Side-chain edits in a minibinder modelled against the phosphatase YigB

The target was 5-amino-6-(5-phospho-D-ribitylamino)uracil phosphatase YigB, and the binder was an 82-residue miniprotein. All structures and effects described here came from computational prediction, not measurement, and may not reflect real binding.

Target sequence: MHIYRSINTIKAITFDLDDTLYDNSDIVEKSEEEIVKYLQSYEGLQHLTVSELHLEKKAMLVSNPEIYHDVVVWRIETIKSLLNKAKIPSEKWSNIIDETLDTFNFWRHKMHVPQSTHALLTKLATKVPLAVITNGNVDVNKIGLSDYFQFSLRGGADGRSKPFPEIFNLAINKLAVPAGNILHVGDNLLTDVNGAINNGLLACWINIFNQDIFHLSDARCLPHIEISQLSELENLL

Starting binder sequence: GRRRRRRRRLQRRQRRFRRRFREYLREKGLSVADLSDEELQILLIFFQLIFIFDDDDDDSEDNREFLKNFNLDAVLAAARRS

Backbone model:
């Protein structure tokens, strides 16, 4: 554990999900492979590739930069664009989109949450309220984590994604404690660490790959705490 | 071991990311010093989003074409809305 800044009393903890509470390696990629496989069942899409799906997602950013705040809307608009290019009749789109999203979400939630994560969350939940702030679309109910958390907030549905203030301010209001007494734990130096600090929270960077912070970011914003594994949080409370 | 190999792979990807970002700014006639902290943060977020799709190839023609057409001013204007 590295402490870079003074730490106020911690009265609540907010967590990122992906690559913080569980390993997200390859889960999104597998989910995208499966929706491409499903979409290939339609005339005009038989030769669709994951690379073409990615190209279309990037094109959505060019035409509508704000779309990244809601990854669900971003996926829907990407699917609509593919259906349009394949000349699939618009009366079929609603069903195809629903089936594609169901396929994506099935694979998106096929993950292993380590027992060490459950052990930590069990211990922390007895001491302070816990909550989730995510830019992704994982449902904590579907991965067995909902009982630990007072609430879960998602970019798009609950305001602009991290690092923007809306989602942090909503969490602060729901937790009903001063921002300077909330520790936000995440793996991303921009969206989690810089986002938390800019909104008055304490920031904990989880560095599971033992990277050197002084070589990773031009942001110049140090977290309050750097940990290499979640179990180190037990020592703060 | 396995953790050390994953760490080295991640470090190589981070170095490629930083190199590509500086090249992009140079092609736009900018450097990191020309950007406010907010502008830099937003551009890095968008650049990370682009690179999430480029797992195996630094010089993919699709990514270069996307970056040429990326509207920097529109992204920065959206970011300043608060």
């Amino acid at each position: 554990m590295h402490i870079y800044r003074s730490i106020n009393t911690i009265k609540a903890i907010t967590f990122d999900l992906d690559d913080t509470l569980y390993d997200n390696s390859d889960i999104v990629e597998k989910s995208e492979e499966e929706i491409v496989k499903y979409l290939q069942s339609y005339e005009g899409l038989q030769h669709l590739t994951v690379s073409e799906l990615h190209l279309e997602k990037k094109a959505m950013l060019v035409s509508n930069p704000e779309i990244y705040h809601d990854v669900v809307v971003w996926r829907i608009e990407t699917i609509k664009s593919l259906l349009n290019k394949a000349k699939i009749p618009s009366e079929k789109w609603s069903n195809i989109i629903d089936e594609t999203l169901d396929t994506f979400n099935f694979w998106r939630h096929k993950m292993h949450v380590p027992q060490s994560t459950h052990a930590l969350l069990t211990k922390l939940a007895t001491k302070v309220p816990l909550a989730v702030i995510t830019n992704g679309n994982v449902d904590v109910n579907k991965i067995g984590l909902s009982d630990y958390f007072q609430f879960s907030l998602r970019g798009g549905a609950d305001g602009r994604s991290k690092p923007f203030p809306e989602i942090f301010n909503l969490a602060i209001n729901k937790l009903a404690v001063p921002a300077g007494n909330i520790l936000h734990v995440g793996d991303n130096l921009l969206t989690d660490v810089n986002g938390a600090i800019n909104n008055g929270l304490l920031a904990c960077w989880i560095n599971i790959f033992n990277q050197d912070i002084f070589h990773l970011s031009d942001a110049r914003c140090l977290p309050h705490i750097e940990i290499s594994q979640l179990s180190e949080l037990e020592n703060l409370l | 071991g396995r953790r050390r190999r994953r760490r080295r792979r991640l470090q190589r990807r981070q170095r490629r990311f930083r190199r590509r970002f500086r090249e992009y700014l140079r092609e736009k006639g900018l450097s990191v010093a020309d950007l406010s902290d907010e502008e830099l943060q937003i551009l890095l977020i968008f650049f990370q989003l682009i690179f999430i799709f480029d797992d195996d190839d630094d010089d993919s023609e699709d990514n270069r074409e996307f970056l040429k057409n990326f509207n920097l001013d529109a992204v920065l204007a959206a970011a300043r809305r608060s």

The site included a helical stretch of the target from His54 to Tyr68, a neighbouring patch around Pro163 and Leu190, and loops bearing Phe209 and Asp218. The binder's first helix lay by those loops, its second reached from the patch to the helical stretch, and its third and fourth lay along that stretch. Each trial was compared with the best design so far, called the reference.

In trial 1, predicted binding by the F66L variant surpassed that of the reference. In the binder's third helix, Phe66 had rested on the target's Lys58 and Val62, whereas leucine lay against Lys58 and Ala59. The smaller, branched side chain may have fitted this helical surface better than a flat ring. Elsewhere, binder Gln41 and Gln48 gained hydrogen bonds to the target's Asn198 and Asp218, respectively. The edit was carried forward.

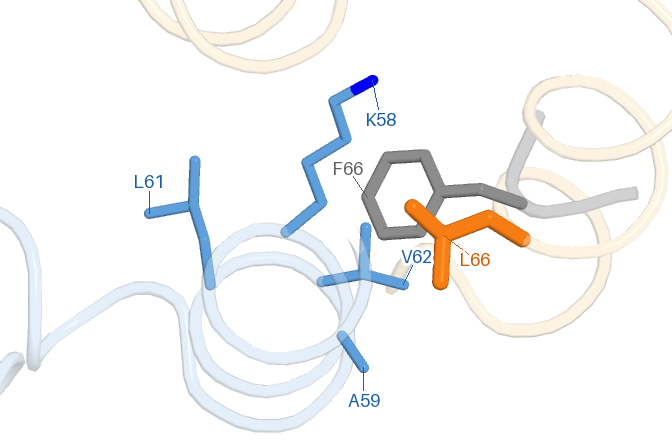
F66L is shown with the old side chain in gray, the new one in orange and the target's Lys58, Ala59, Leu61 and Val62 in blue. Dashes in these pictures mark polar contacts in a single prediction; the discussion ignores those that don't recur across predictions.

In trial 2, the F53M/F70S variant lost predicted affinity. Both edits lay in binder loops. Met53 kept the phenylalanine's contacts with the target's His54 and Lys58 and also reached Lys57 and Trp74, but Ser70 only grazed the target's Val62, which Phe70 had covered. Losing that nonpolar cover was a plausible cost, although the edits were not separated.

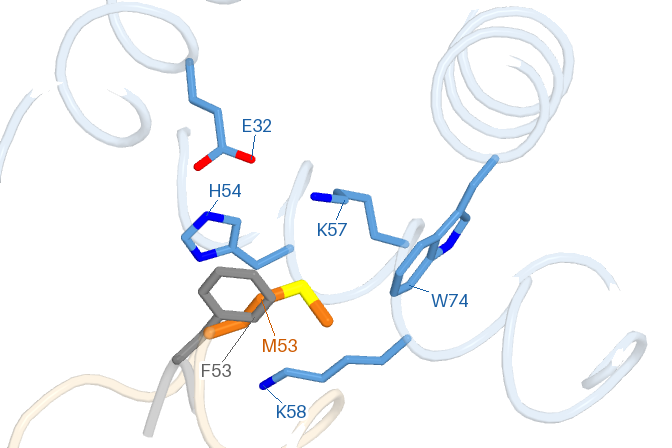
F53M is shown near the target's His54, Lys57, Lys58 and Trp74.

In trial 3, introducing F46V and V75I decreased the computed affinity. Phe46, in the binder's second helix, had spanned the target's Leu61, Pro65 and Tyr68, and valine no longer reached Pro65. In the fourth helix, Ile75 met that proline as Val75 had. The shorter side chain at position 46 was therefore the likelier cause.

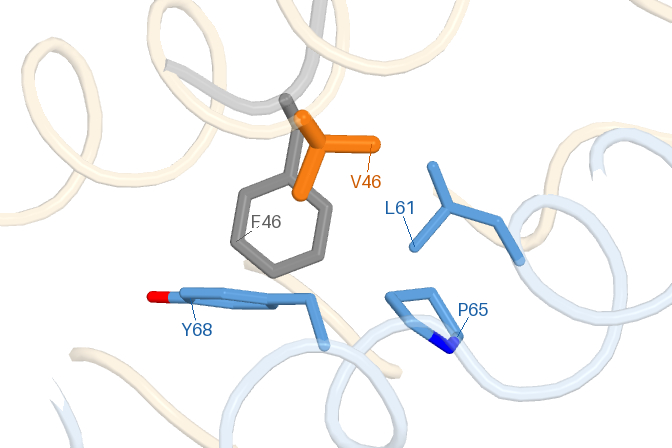
F46V is shown beside the target's Leu61, Pro65 and Tyr68.

In trial 4, L66F with N69S was predicted to weaken binding relative to the reference. The restored phenylalanine exchanged the target's Ala59 for Val62 again, while binder position 69 only brushed Val62 as either residue. This agreed with the preference for leucine seen in trial 1.

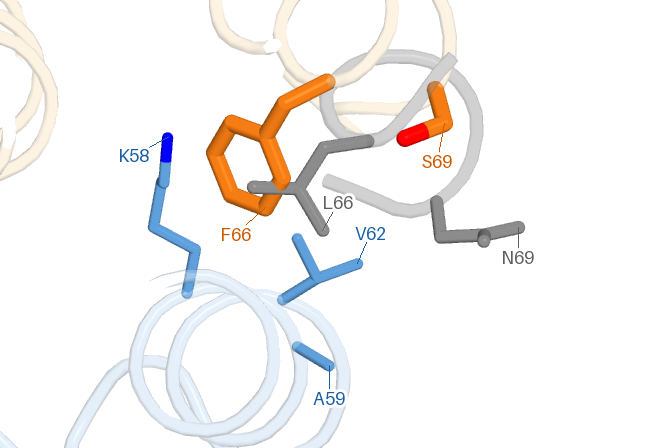
L66F and N69S are shown with the target's Lys58, Ala59 and Val62.

In trial 5, the D55E variant was expected to keep roughly the affinity of the reference. Neither acidic side chain made a lasting contact with the target from this binder loop, so the extra methylene apparently mattered little. The edit was not retained.

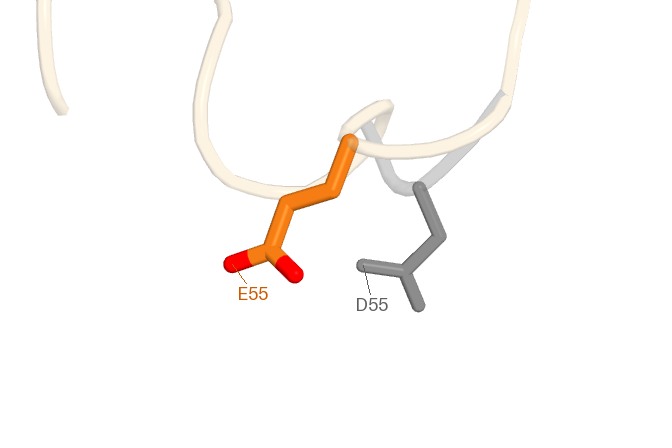
D55E is shown with no target residue close enough to be drawn.

In trial 6, predicted binding by the L10R/Q41F/F46R variant trailed far behind that of the reference. No reliable binding arrangement emerged. In the reference, binder Leu10 had lain on the target's Phe209 and Gln211, Gln41 had hydrogen-bonded to Asn194, Asn198 and the Leu190 backbone, and Phe46 had occupied the Leu61, Pro65 and Tyr68 surface. The edits put charges at nonpolar contacts and removed a hydrogen-bonding amide, and any of these changes could have contributed.

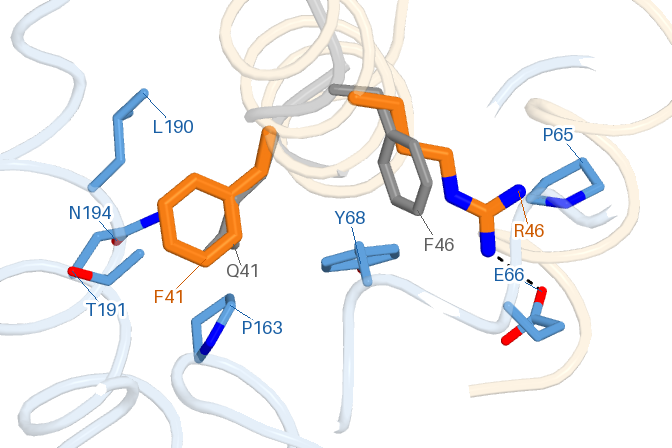
Q41F and F46R are shown with target residues including Pro65, Tyr68, Leu190 and Asn194.

In trial 7, the F70L/N71V variant suffered a large loss of predicted affinity. It too could not be placed on the target with confidence. Binder Phe70 and Asn71 had contacted the target's Val62 and Pro65, respectively. Asparagine readily adopts turn conformations that β-branched valine disfavors, so the loop may have been distorted, but the smaller side chain at position 70 could also have been responsible.

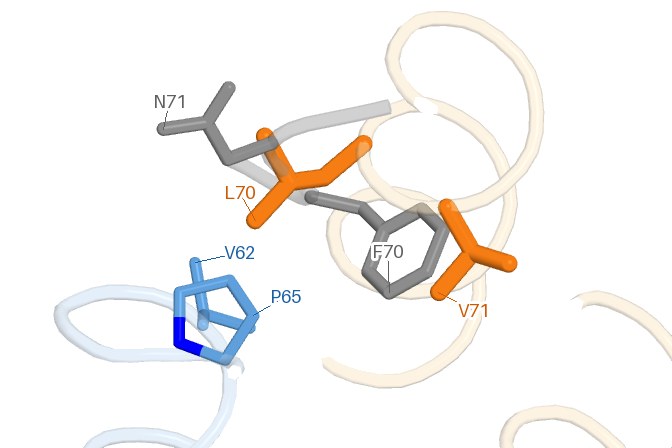
F70L and N71V are shown with the target's Val62 and Pro65.

In trial 8, introducing L10Q, L40E and I45R lowered the modelled affinity. Binder Gln10 kept the target's Phe209 but lost Gln211, and Glu40 added a salt bridge to the target's Arg220, which leucine had simply rested against. In the second helix, Arg45 retained the target's Tyr68 and Thr191 but gave up the isoleucine's contacts with Pro163 and Leu190. Placing a charge in this largely nonpolar patch may have outweighed the new ion pair.

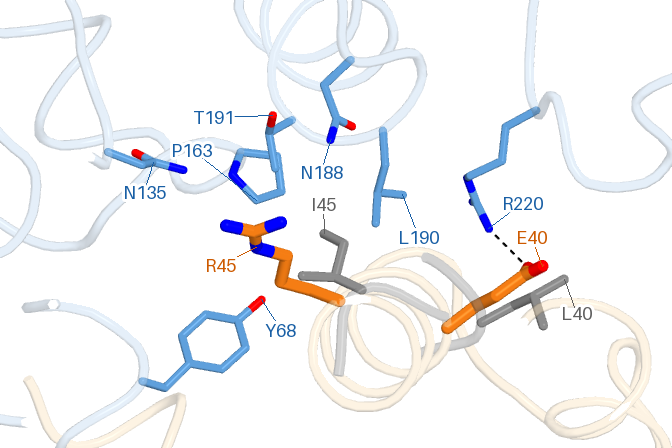
I45R and L40E are shown with target residues including Tyr68, Pro163, Leu190, Thr191 and Arg220.

In trial 9, R6H with R18Q left predicted binding about level with the reference. In the binder's first helix, His6 lost the arginine's contact with the target's Phe209, and Gln18 only skimmed Leu216 where arginine had lain on Ser217. Binder Gln14 gained a contact with Leu216. The arginine contacts appeared dispensable in this design, and the reference was kept.

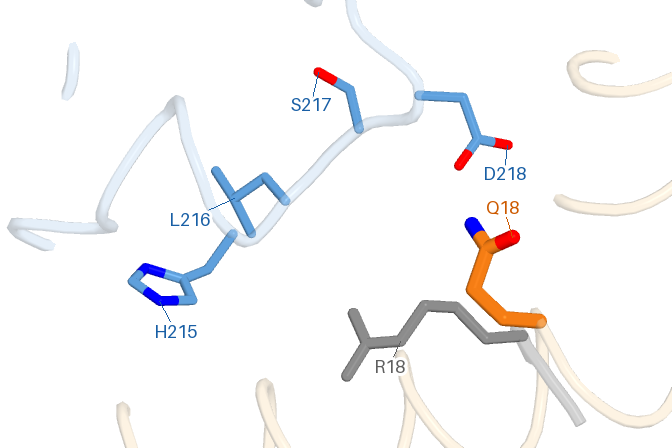
R18Q is shown near the target's His215, Leu216, Ser217 and Asp218.

In trial 10, the R3F/S82Q variant was expected to gain affinity for the target. Binder Arg3 had scarcely reached the target's Ile208, whereas phenylalanine settled against Phe209. At the binder's C-terminus, Gln82 contacted the target's Phe164, as serine had. The new nonpolar pairing offered the simpler explanation, though it was not isolated. Both edits were carried forward.

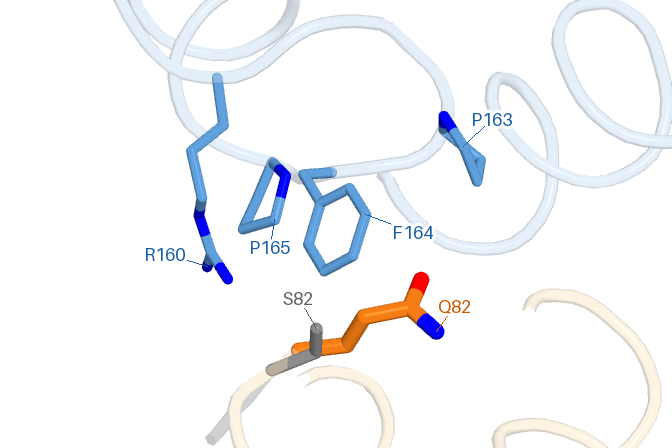
S82Q is shown with the target's Arg160, Pro163, Phe164 and Pro165.

In trial 11, computed binding by the Q41W/L66R/N71G variant fell far below that of the reference. Its position on the target was uncertain. Bulky tryptophan replaced an amide that had bonded to the target's Asn194 and Leu190 backbone, and arginine replaced a leucine seated on the target's Leu55, Lys58 and Ala59. Glycine may have loosened the loop where binder Asn71 had touched Pro65 and made a main-chain hydrogen bond with Val62. The damage could not be assigned to one edit.

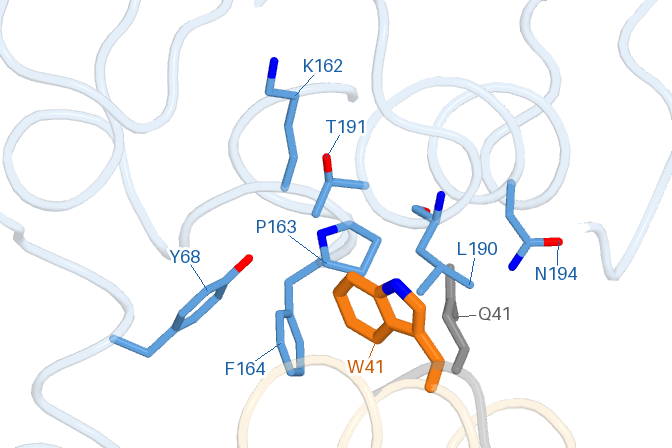
Q41W is shown with the variant laid onto the earlier design's pose, near the target's Pro163, Leu190 and Asn194.

In trial 12, the L44F variant lost modelled affinity. In the binder's second helix, phenylalanine kept the leucine's contact with the target's Leu190 and added Asp218, while binder Gln41 gained contacts. These additions did not explain the loss, though a rigid ring may have sat poorly beside the carboxylate.

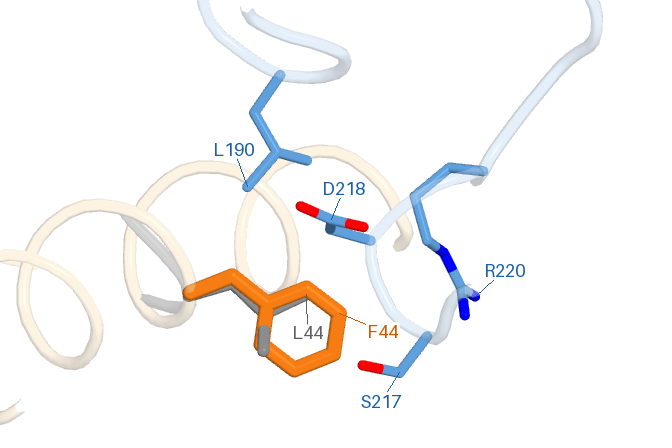
L44F is shown with the target's Leu190, Ser217, Asp218 and Arg220.

In trial 13, introducing Q41M, L49Y and V75W reduced the predicted affinity. Binder Met41 still touched the target's Pro163 but could not reproduce the glutamine's hydrogen bonds. Tyr49 kept the target's Tyr68 and Trp74 while losing Leu61, and Trp75 stayed on Pro65. Both the missing amide and poorer packing by the larger rings were possible causes.

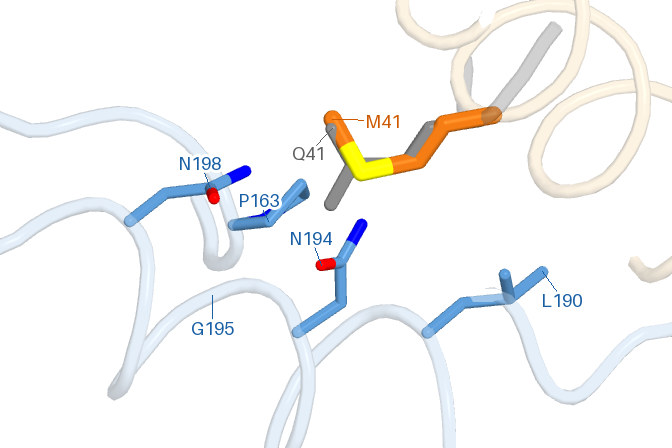
Q41M is shown near the target's Pro163, Leu190, Asn194 and Asn198.

In trial 14, F3L, R26A and L44M together improved predicted binding relative to the reference. Binder Leu3 stayed on the target's Phe209, and position 26 had no persistent target contact before or after. Met44 shifted from the target's Leu190 to Asp218, where a flexible chain may have been accommodated better than the ring in trial 12. Binder Arg2 also gained a salt bridge to the target's Asp23. No edit was tested alone, and all three were carried forward.

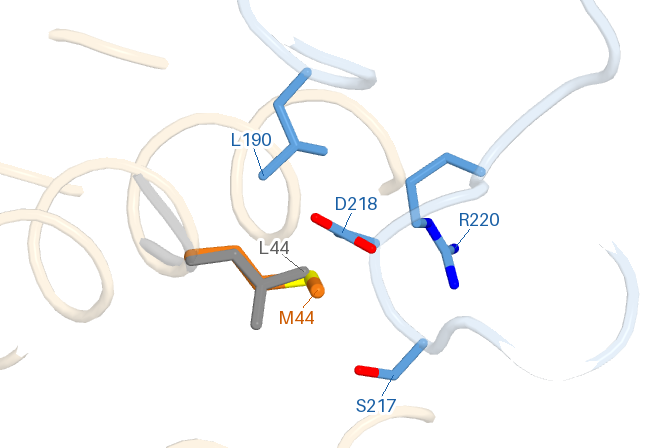
L44M is shown with the target's Leu190, Ser217, Asp218 and Arg220.

In trial 15, the F17R/Q41N/D55E variant was expected to bind more tightly than the reference. In the binder's first helix, Phe17 had hardly touched the target's Ser217, whereas arginine formed a salt bridge with Asp218. The shorter Asn41 gave up the target's Pro163 and the bond to the Leu190 backbone but hydrogen-bonded to Asn194. Binder Met44 and Gln48 gained contacts with Leu190, and Gln48 bonded to the target's Asn188. Glu55 remained clear of the target and had been neutral alone, which pointed to the other edits. All three were adopted.

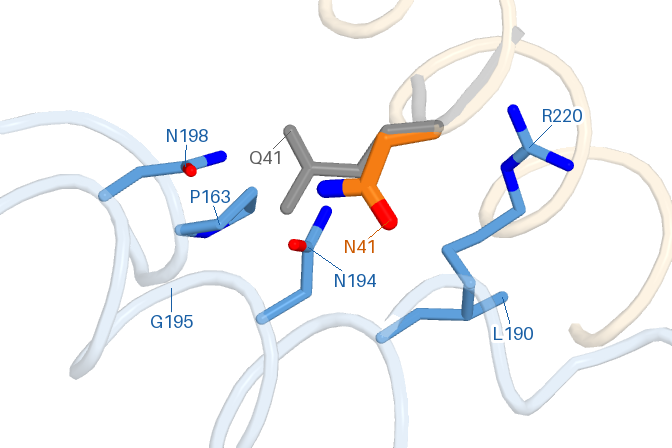
Q41N is shown with target residues including Pro163, Leu190, Asn194 and Asn198.

In trial 16, predicted binding by the Q14V/F70Y variant was much weaker than that of the reference. Binder Gln14 had hydrogen-bonded to the target's Gln211, whereas valine, which also favors helices less, made no stable contact. Tyr70 kept the target's Val62 and added Pro65, but binder Ile42 and Met44 lost their respective contacts with Pro163 and Leu190, suggesting a shift of the second helix.

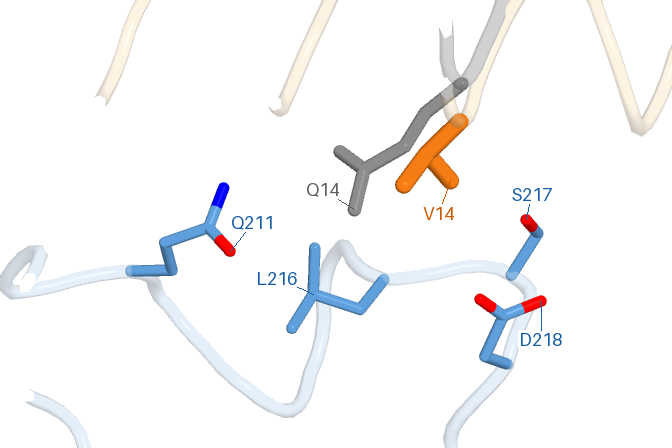
Q14V is shown near the target's Gln211, Leu216, Ser217 and Asp218.

In trial 17, the L3F/S36T variant kept about the same predicted affinity. Phenylalanine and leucine at binder position 3 both lay on the target's Phe209, and loop position 36 stayed clear of the target. Either nonpolar residue seemed adequate at position 3, and the reference was unchanged.

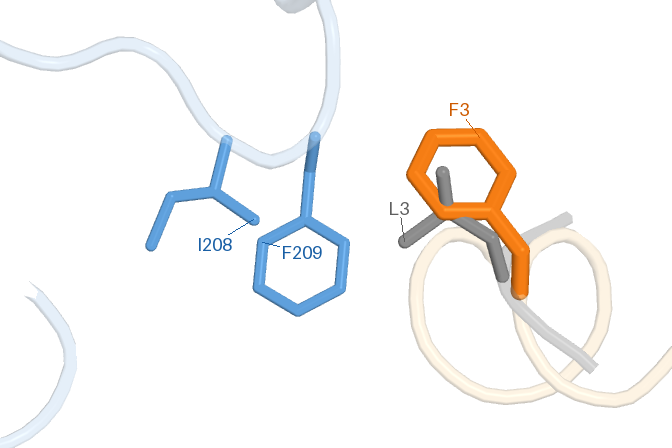
L3F is shown beside the target's Ile208 and Phe209.

In trial 18, introducing F70Y alone decreased the computed affinity. Tyrosine again added the target's Pro65 to the phenylalanine's contact with Val62, while binder Phe46 lost Pro65 and Ile42 lost Pro163. The hydroxyl may have crowded this nonpolar surface and displaced the second helix. The loss was smaller than in trial 16, suggesting that Q14V had carried a cost of its own.

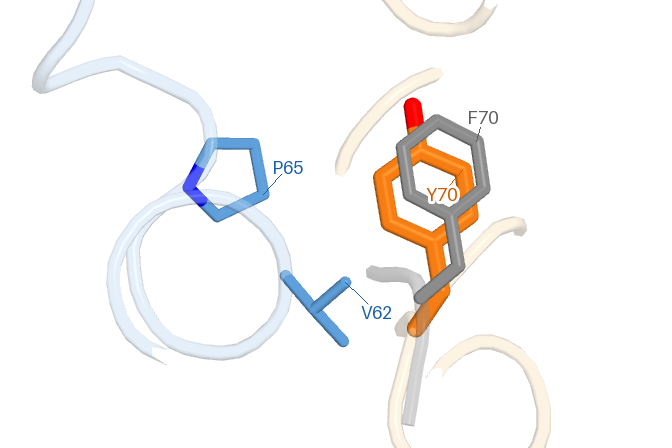
F70Y is shown with the target's Val62 and Pro65.

The best design overall came from trial 15 and differed from the start by R3L, F17R, R26A, Q41N, L44M, D55E, F66L and S82Q. It was predicted to bind far better than the starting design, with a confidently modelled interface.

Final binder sequence: GRLRRRRRRLQRRQRRRRRRFREYLAEKGLSVADLSDEELNILMIFFQLIFIFDEDDDDSEDNRELLKNFNLDAVLAAARRQ

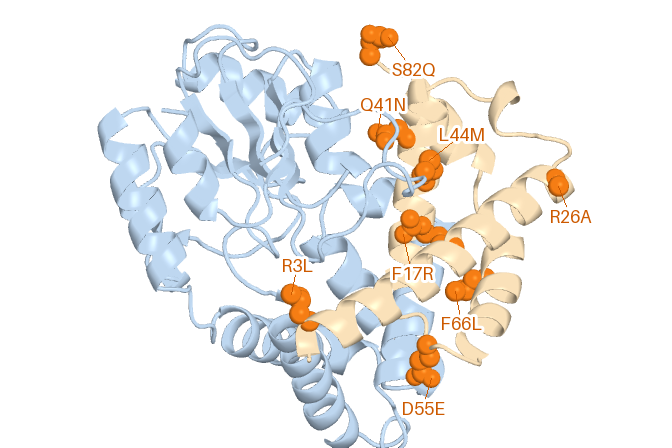
The whole final complex is shown with the target in pale blue, the binder in pale orange and the side chains that differ from the start as orange spheres.

Taken together, the predictions favored a nonpolar core, with binder Ile42, Ile45, Phe46 and Leu49 covering the target's surface from Pro163 and Leu190 to Leu61, Tyr68 and Trp74. Along the target's helical stretch, they favored leucine at binder position 66 and phenylalanine at 70, followed by Asn71. The target's Phe209 was well served by leucine or phenylalanine at binder position 3, together with Leu10. At the polar margin, the preferred binder had a small amide at 41 for the target's Asn194, glutamine at 14 for Gln211, glutamine at 48 for Asn188 and Asp218, arginine at 17 for Asp218, and flexible methionine at 44. Many of these preferences rested on combined edits or on contacts alone.

The predictions most directly disfavored phenylalanine at binder positions 44 and 66 and tyrosine at 70, and showed that added contacts did not guarantee a gain. With less certainty, they also argued against arginine at 45, 46 or 66, smaller side chains at 46 or 70, replacement of Asn71, and nonpolar substitutes for the amides at 14 and 41.